# Fitting an antibody to a charged, helical surface

Lysine and glutamate make a demanding surface for a binder. Their side chains are flexible and comfortable in water, so a protein that covers them has to repay the cost of removing that water. This site on the target, the protein with UniProt accession Q9V1V9, mixes such charged residues with a few nonpolar ones across its helices and loops.

The target sequence: MSFVVIITGIPGVGKSTITRLALQRTKAKFKLINFGDLMFEEAVKAGLVNHRDEMRKLPLEIQRDLQMKVAKKISEMARQQPILLDTHATIKTPHGYLLGLPYEVIKTLNPNFIVIIEATPSEILGRRLRDLKRDRDVETEEQIQRHQDLNRAAAIAYAMHSNALIKIIENHEDKGLEEAVNELVEILDLAVKEYA

The starting antibody Fv: VH: QVQLVQSGAEVKKPGASVKVSCETSGYTFTSYGISWVRQAPGHGLEWMGWISAYNGNTNYAQKLQGRVTMTTDTSTSTAYMELRSLRSDDTAVYYCARDRFYYRGMDVWGQGTLVTVSS VL: DIQMTQSPSSVSASVGDRVTITCRASQGISSWLAWFQHKPGKAPKLLIYAASSLQSGVPSRFSGSGSGTDFTLTISSLQPEDFATYYCQQADSFPYTFGQGTRLEIK

Folding the sequences together gives this model.
């Protein structure tokens, strides 16, 4: 038995705050995993990198093989404990958007839910502008909306390959945080039945 | 169409060194590692070590530490294994294998190189 | 170093038989185990990787199972070309290690 929840959202939606609060409140003992962190750990063990900034320089085939190893590792962990998997559904590049998870990776992960955290473009832009460390990635509200639309499309593609249910959770500044956390907790609490 | 072609058989005296080459084709050399495996007559397979063609990092079997050196030449897509201070029990067939680093293993092998160490 | 112990050392079987070979690791290796077939005069051939994943081009009568420390290779219906020595190999951590081999002989 396994229970895997993928959580995704573009920068500025408040995903980390929602995740942290929901994990404090859920009845299930989830393990929170960042896909990129496991990728780095495996690359270090394999002698491929010494520092995290080298990860993006790895040849594509090496990155794909690391993704598969990490997916298998997560699948094995999920037999023991429910997994909340923090990952990117899409990755913005100078030449377009890259889907973050290939078909074989999604099939191996076999998620039960793909949770998409969203907010309005104006809310996201406001949050990003307050974070001066991120000024190189300034997007217009129109570009932010396109990015959310593509992120949702990527999640739908992943669900088609995995039987996962898609849940969109809106994180609005007007009391939306508490509702968003409660919606995520309801999903996470479903895991209690699978491991009881 | 992935191919690993090794250098020919060698006869060496105790105390000498041998350097076996493994010329690769049909794939992107720098995206994989190369493992070296040997089999002495009447014995099983023994993993000798591994080298990353991407960055040159190596890992050697502990019993061979200090006697083995693995290198690559990216301009010729060739891996090399040098074994020094040869002993009669180093007589074996030596294989190179493309190594996908971790979960997919040694999927394509060279034809093997017989190294005979005799006085 | 992680010791890999195969059982049995040899087996004699007829065409059509189901053959099972086991491999035990001296410590947990998760699912990072491979199985190889080795015939005299030829290079070893990868059959199974990650304990249970069938390598491309390998017949479906070969299967692998197990995790942790105990692993099994199964040939569901032995064919004449399956006469060979079989090795397990752990790929969890360096140094990689092989089992001692199992010689499969056709009666």
């Amino acid at each position: 038995m396994s229970f895997v929840v993928i959580i995704t959202g573009i920068p500025g939606v408040g995903k980390s705050t929602i995740t942290r609060l929901a994990l404090q409140r859920t009845k299930a003992k989830f393990k929170l995993i960042n896909f990129g962190d496991l990728m780095f750990e495996e690359a270090v063990k394999a002698g491929l990198v010494n520092h995290r900034d080298e990860m993006r320089k790895l040849p594509l085939e090496i990155q794909r093989d690391l993704q598969m190893k990490v997916a298998k590792k997560i699948s094995e962990m999920a037999r023991q404990q429910p997994i909340l998997l923090d990952t990117h559904a899409t990755i913005k590049t100078p030449h377009g958007y890259l889907l973050g998870l290939p078909y074989e990776v999604i099939k191996t992960l076999n998620p039960n839910f793909i949770v998409i955290i969203e907010a309005t473009p104006s809310e996201i832009l406001g949050r990003r502008l307050r974070d001066l460390k991120r000024d190189r990635d300034v997007e217009t509200e129109e570009q932010i909306q396109r990015h959310q639309d593509l992120n949702r499309a990527a999640a739908i593609a992943y669900a088609m390959h995995s039987n996962a249910l898609i849940k969109i959770i809106e994180n609005h500044e007007d009391k939306g945080l508490e509702e968003a956390v409660n919606e995520l907790v309801e999903i996470l609490d479903l895991a209690v039945k699978e491991y009881a | 169409q992935v191919q690993l072609v090794q250098s020919g058989a060698e006869v060496k005296k105790p105390g000498a060194s041998v350097k076996v080459s493994c010329e690769t084709s049909g794939y992107t050399f720098t995206s994989y590692g190369i493992s070296w495996v040997r089999q002495a007559p009447g014995h099983g397979l023994e993993w000798m070590g591994w080298i990353s063609a991407y960055n040159g990092n190596t890992n050697y079997a502990q019993k061979l530490q200090g006697r083995v050196t693995m290198t690559t030449d990216t301009s010729t897509s060739t891996a090399y294994m040098e074994l020094r201070s040869l002993r009669s029990d180093d007589t074996a067939v030596y294989y190179c294998a493309r190594d996908r680093f971790y979960y997919r293993g040694m999927d394509v092998w060279g034809q093997g190189t017989l190294v005979t160490v005799s006085s | 170093d992680i010791q890999m112990t195969q059982s049995p050392s040899s087996v004699s079987a007829s065409v059509g038989d189901r053959v099972t070979i086991t491999c035990r690791a001296s410590q947990g290796i998760s699912s990072w185990l491979a199985w190889f077939q080795h015939k005299p005069g030829k290079a070893p051939k990868l059959l199974i990787y990650a304990a249970s994943s069938l390598q491309s081009g390998v017949p479906s009568r070969f299967s692998g199972s197990g995790s942790g420390t105990d692993f099994t290779l199964t040939i569901s219906s032995l064919q004449p070309e399956d006469f060979a020595t079989y090795y397990c190999q752990q790929a969890d951590s360096f140094p990689y290690t092989f089992g001692q081999g199992t010689r499969l002989e056709i009666k």

All structures and outcomes here are computed rather than measured, and each comparison reflects how favorably a structure prediction rates the variant's interface. Residues are numbered sequentially along each chain, not by an antibody scheme. Binder residues are labeled heavy-chain or light-chain, and each variant is made from the parent, the best design so far.

## Around the third heavy-chain loop

The first variant pairs heavy-chain Phe101→Ile with Arg104→Tyr, and is predicted to bind no better than the starting design. Both changes lie in CDR-H3, where one removes an aromatic ring and the other trades a positive charge for one. Neither parent nor variant can be placed reliably on the target, so there are no contacts to compare.

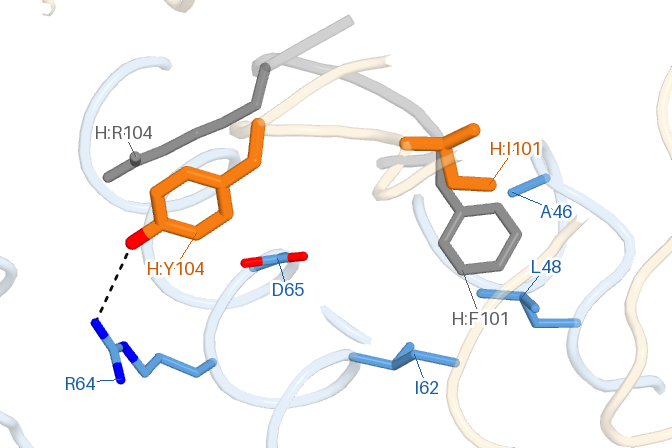
Heavy-chain Phe101→Ile and Arg104→Tyr, with old side chains in gray, new ones in orange, and target residues including Leu48, Ile62 and Asp65 in blue. Each close-up shows one of several predicted models, with close polar atoms joined by dashes; some don't hold up in repeat predictions, and the text doesn't count them.

Heavy-chain Gly33→Ala with Arg104→Tyr leaves predicted binding just as poor. Alanine adds a methyl group to CDR-H1, but the antibody's position remains uncertain.

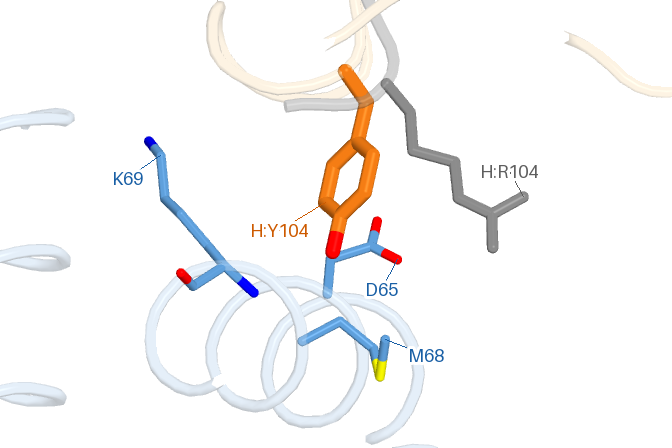
Heavy-chain Arg104→Tyr with target Asp65, Met68 and Lys69.

Heavy-chain Arg104→Trp, on its own, makes no difference to predicted binding. Replacing the charge with a large aromatic surface is not enough to define a complex.

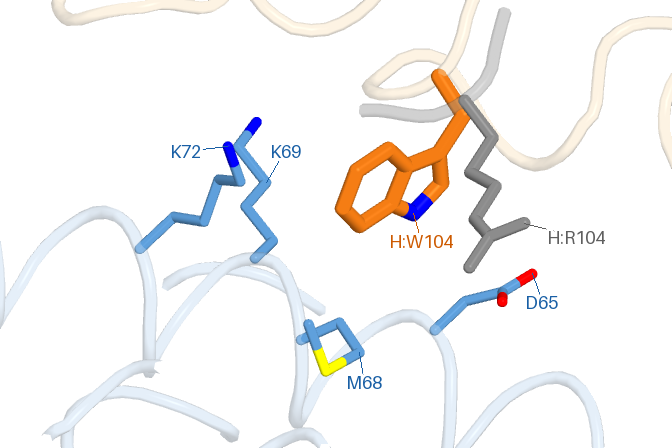
Heavy-chain Arg104→Trp with target Asp65, Met68, Lys69 and Lys72.

With heavy-chain Asp99→Glu, Arg100→Pro and Arg104→Tyr together, the prediction again stays level. These changes lengthen an acidic side chain, constrain the backbone and remove positive charge from CDR-H3 without producing a settled interface. The starting design remains the parent.

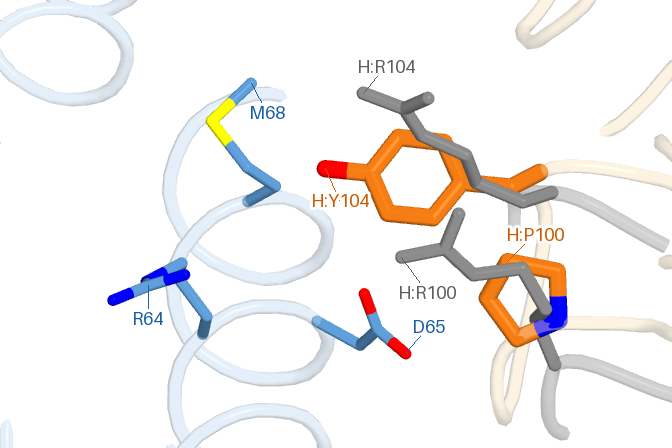
Heavy-chain Arg104→Tyr and Arg100→Pro with target Arg64, Asp65 and Met68.

## The third light-chain loop and the surrounding loops

Heavy-chain Arg104→Tyr combined with light-chain Tyr96→Trp is predicted to bind better, and both changes pass into the new parent. The antibody now takes a defined position, with heavy-chain Tyr104 just grazing target Asp65. Light-chain Trp96, in CDR-L3, has no consistent contact with the target, so the contacts explain little. Since the earlier variants with heavy-chain Tyr104 show no gain, the tryptophan may help indirectly, perhaps by supporting the neighboring loops.

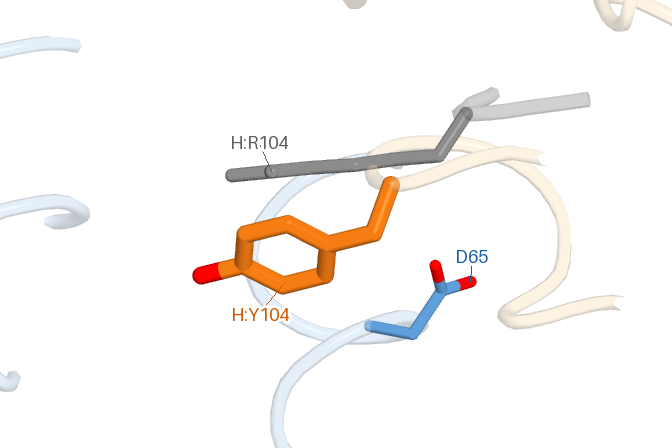
Heavy-chain Arg104→Tyr with target Asp65.

The variant with heavy-chain Tyr54→Trp and light-chain Trp96→Tyr is predicted to bind worse. In the parent, heavy-chain Tyr54 of CDR-H2 rests against target Lys57, Leu58 and Pro59 and hydrogen-bonds to the Lys57 backbone. The variant has no dependable placement. Tryptophan is bulkier and lacks tyrosine's hydroxyl, but the light-chain reversal could equally be responsible.

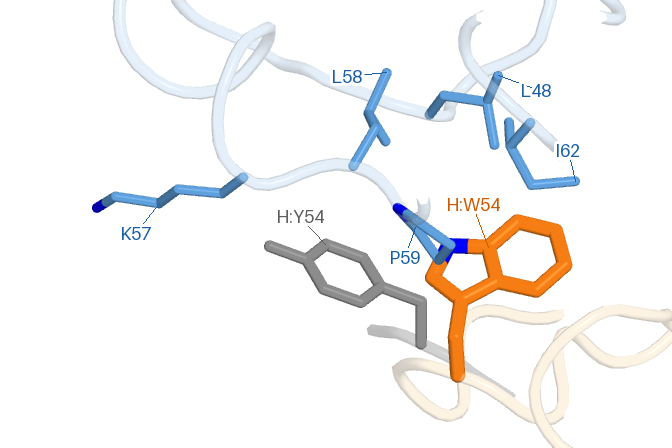
Heavy-chain Tyr54→Trp with target Leu48, Lys57, Leu58, Pro59 and Ile62.

Light-chain Ala91→His with Trp96→Tyr also lowers predicted binding. Neither CDR-L3 position touches the target consistently in the parent, yet the modeled complex becomes uncertain. An effect on packing within the antibody is plausible.

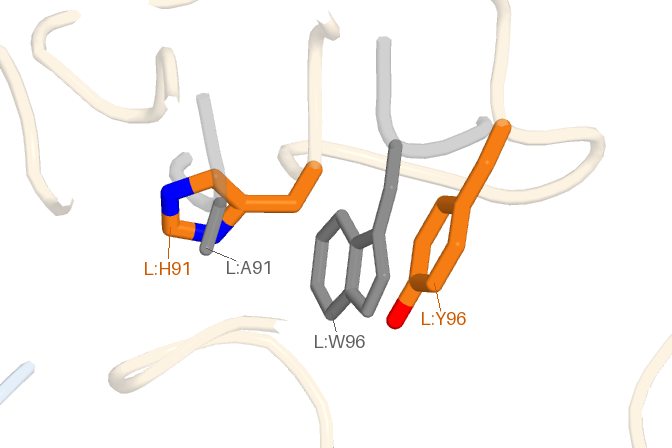
Light-chain Ala91→His and Trp96→Tyr, with no target residue close enough to draw.

Pairing heavy-chain Thr30→Ile with light-chain Trp96→Tyr gives worse predicted binding too. Heavy-chain Thr30 only brushes target Pro59 in the parent, while the variant loses its defined position altogether. The light-chain reversal common to these setbacks suggests that this parent depends on the tryptophan, though no variant isolates it.

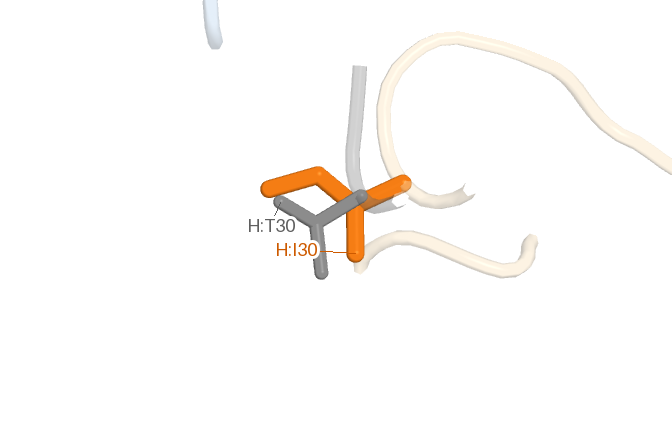
Heavy-chain Thr30→Ile, with no target residue near enough to show.

Heavy-chain Tyr32→Asn plus light-chain Ser30→Asn is predicted to bind worse, and the parent stays. Before the changes, heavy-chain Tyr32 lies against target Glu61 and light-chain Ser30 hydrogen-bonds to target Glu76. Afterward, no reliable interface emerges. Asparagine offers less packing surface than tyrosine and a different hydrogen-bonding reach from serine, and either difference could matter.

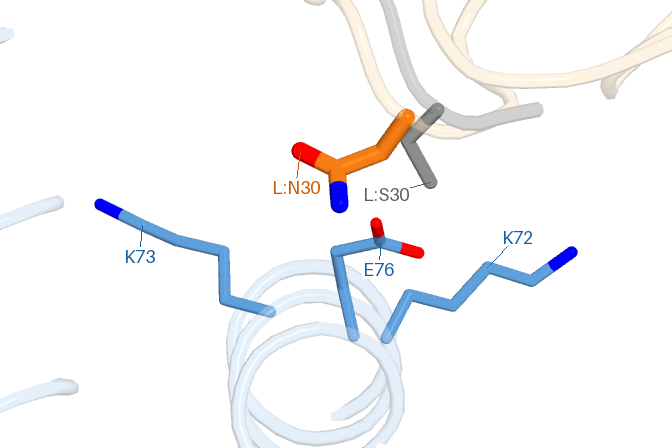
Light-chain Ser30→Asn with target Lys72, Lys73 and Glu76.

## The base of CDR-H3 and the first heavy-chain loop

Heavy-chain Asp99→Val with light-chain Trp96→Tyr is predicted to bind far better, and this variant becomes the parent. Neither position holds a steady contact with the target before or after, but the antibody shifts. Heavy-chain Ser31 gains a hydrogen bond to target Glu61, heavy-chain Tyr54 meets target Ile62, and heavy-chain Asn55 bonds to the backbone of target Gly47. In exchange, heavy-chain Trp50 leaves target Leu48, heavy-chain Tyr54 loses its bond to the target Lys57 backbone, and the backbone of heavy-chain Tyr102 releases target Asp65.

One reading is that valine suits the base of CDR-H3 better than a charged aspartate, altering how the loop sits. Valine is the likelier contributor because the light-chain reversal otherwise accompanies losses, but the changes are not tested separately. The light-chain tryptophan is evidently dispensable in this setting.

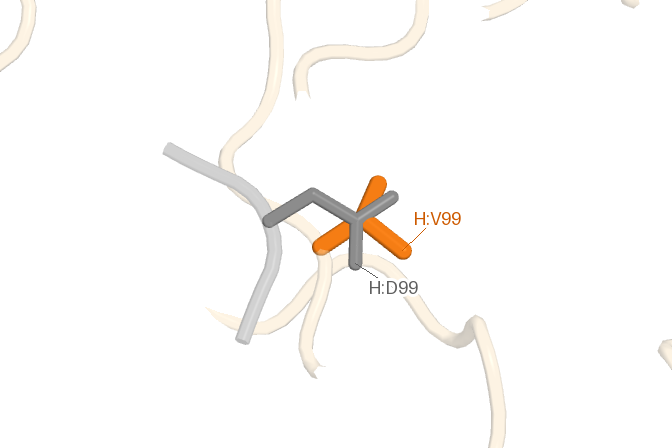
Heavy-chain Asp99→Val, with no target residue close enough to draw.

Predicted binding falls sharply with heavy-chain Ser31→Asn and Val99→Asp.

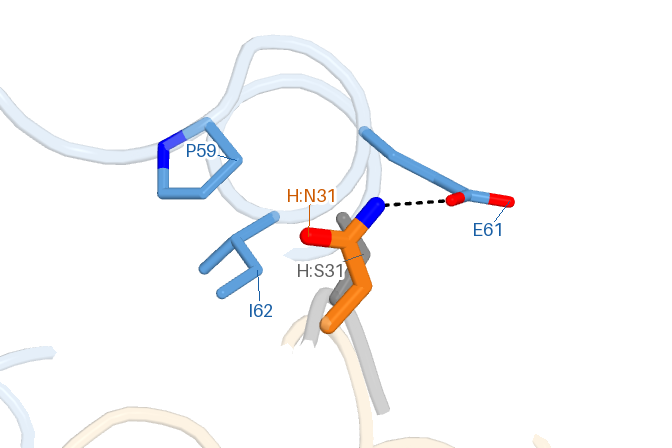
Heavy-chain Ser31→Asn with target Pro59, Glu61 and Ile62.

A variant carrying heavy-chain Gly33→Tyr, Val99→Asp and Phe101→Leu is likewise predicted to bind far worse. In the parent, heavy-chain Gly33 has no steady target partner, while heavy-chain Phe101 sits against target Leu48 and Ile62 and bonds through its backbone to target Asp65. Leucine may cover that nonpolar patch less well, or tyrosine may crowd the space left by glycine. The preceding variant also alters a contact residue, heavy-chain Ser31, which touches and hydrogen-bonds to target Glu61 in a spot that a longer asparagine may fit poorly. Neither variant can be placed with confidence, and both restore the aspartate, so the blame cannot be assigned.

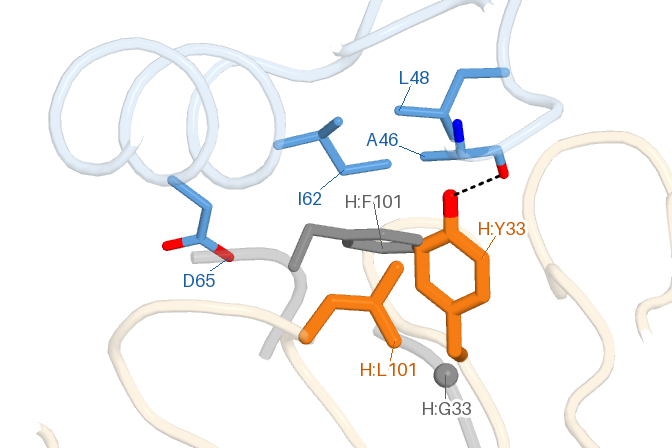
Heavy-chain Phe101→Leu and Gly33→Tyr with target Ala46, Leu48, Ile62 and Asp65.

Heavy-chain Gly33→His, made alone, is predicted to bind better and is carried forward. Where glycine makes no lasting contact, histidine hydrogen-bonds to the backbone of target Ala46 and leans on target Leu48. Heavy-chain Trp50 also gains contact with target Ala46. Histidine seems suited to this mixed spot, offering a polar nitrogen to the backbone and a flat ring to the leucine.

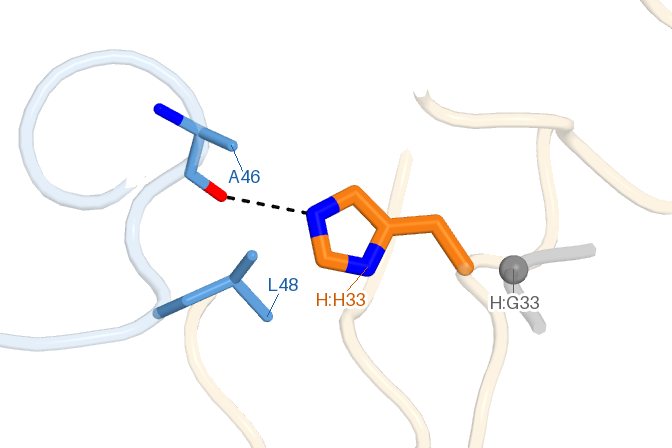
Heavy-chain Gly33→His with target Ala46 and Leu48.

Heavy-chain His33→Gly and Val99→Asp, together with light-chain Ala91→Tyr, give a variant predicted to bind worse. The histidine's contacts vanish, and the other changed positions still have no steady partner on the target. Heavy-chain Trp50 loses target Ala46, heavy-chain Asn55 loses its bond to the target Leu48 backbone, and the backbone of heavy-chain Phe101 lets go of target Asp65. New packing, from heavy-chain Tyr102 to target Ala46 and from heavy-chain Tyr103 to target Met68 and Lys69, apparently does not compensate. The complex stays defined, however, so heavy-chain Asp99 does not always prevent a modeled interface.

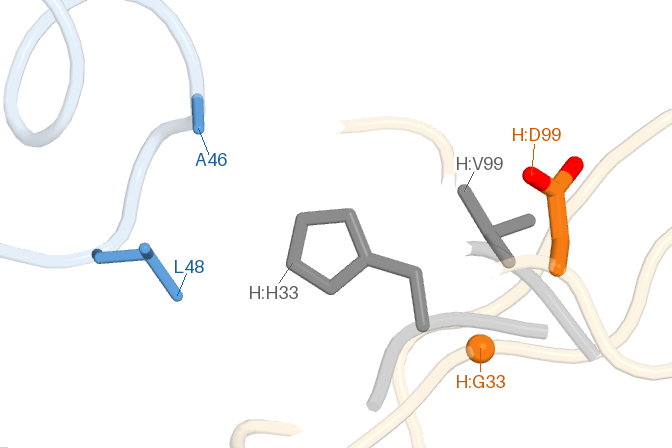
Heavy-chain His33→Gly and Val99→Asp with target Ala46 and Leu48.

## The whole interface

The best design carries heavy-chain Gly33→His, Asp99→Val and Arg104→Tyr, with the original light chain. It is predicted to bind far better than the start, with moderate confidence in the interface.

Its sequence: VH: QVQLVQSGAEVKKPGASVKVSCETSGYTFTSYHISWVRQAPGHGLEWMGWISAYNGNTNYAQKLQGRVTMTTDTSTSTAYMELRSLRSDDTAVYYCARVRFYYYGMDVWGQGTLVTVSS VL: DIQMTQSPSSVSASVGDRVTITCRASQGISSWLAWFQHKPGKAPKLLIYAASSLQSGVPSRFSGSGSGTDFTLTISSLQPEDFATYYCQQADSFPYTFGQGTRLEIK

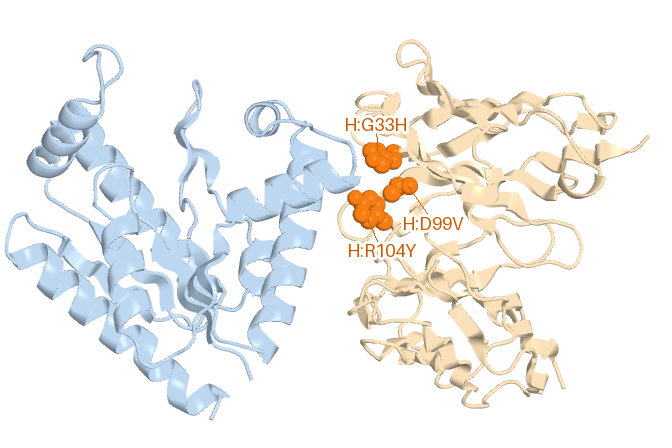
The final complex, with the target in pale blue, the binder in pale orange and the side chains that differ from the start as orange spheres.

The predictions favor rings over the target's nonpolar patch of Ala46, Leu48, Leu58, Pro59 and Ile62. Heavy-chain His33, Trp50, Tyr54, Phe101 and Tyr104 supply them, while heavy-chain His33, Asn55 and Asn57 hydrogen-bond to the target backbone from Ala46 to Leu48. The histidine is the only improvement shown by a change made alone.

On the charged surface, the favored design answers acids with polar partners. Heavy-chain Thr28 and Ser31 bond to target Glu61, light-chain Ser31 bonds to target Glu76, and heavy-chain Arg100 forms a salt bridge with target Asp65. The stretch around target Lys69 and Lys72 is met by aromatics, heavy-chain Tyr102 and light-chain Trp32.

Behind these contacts, the predictions favor nonpolar valine at heavy-chain position 99, and every variant that returns it to aspartate fares worse. They also argue for caution in shrinking contacting aromatics or enlarging hydrogen-bonding residues, although each of those warnings comes from changes made in combination.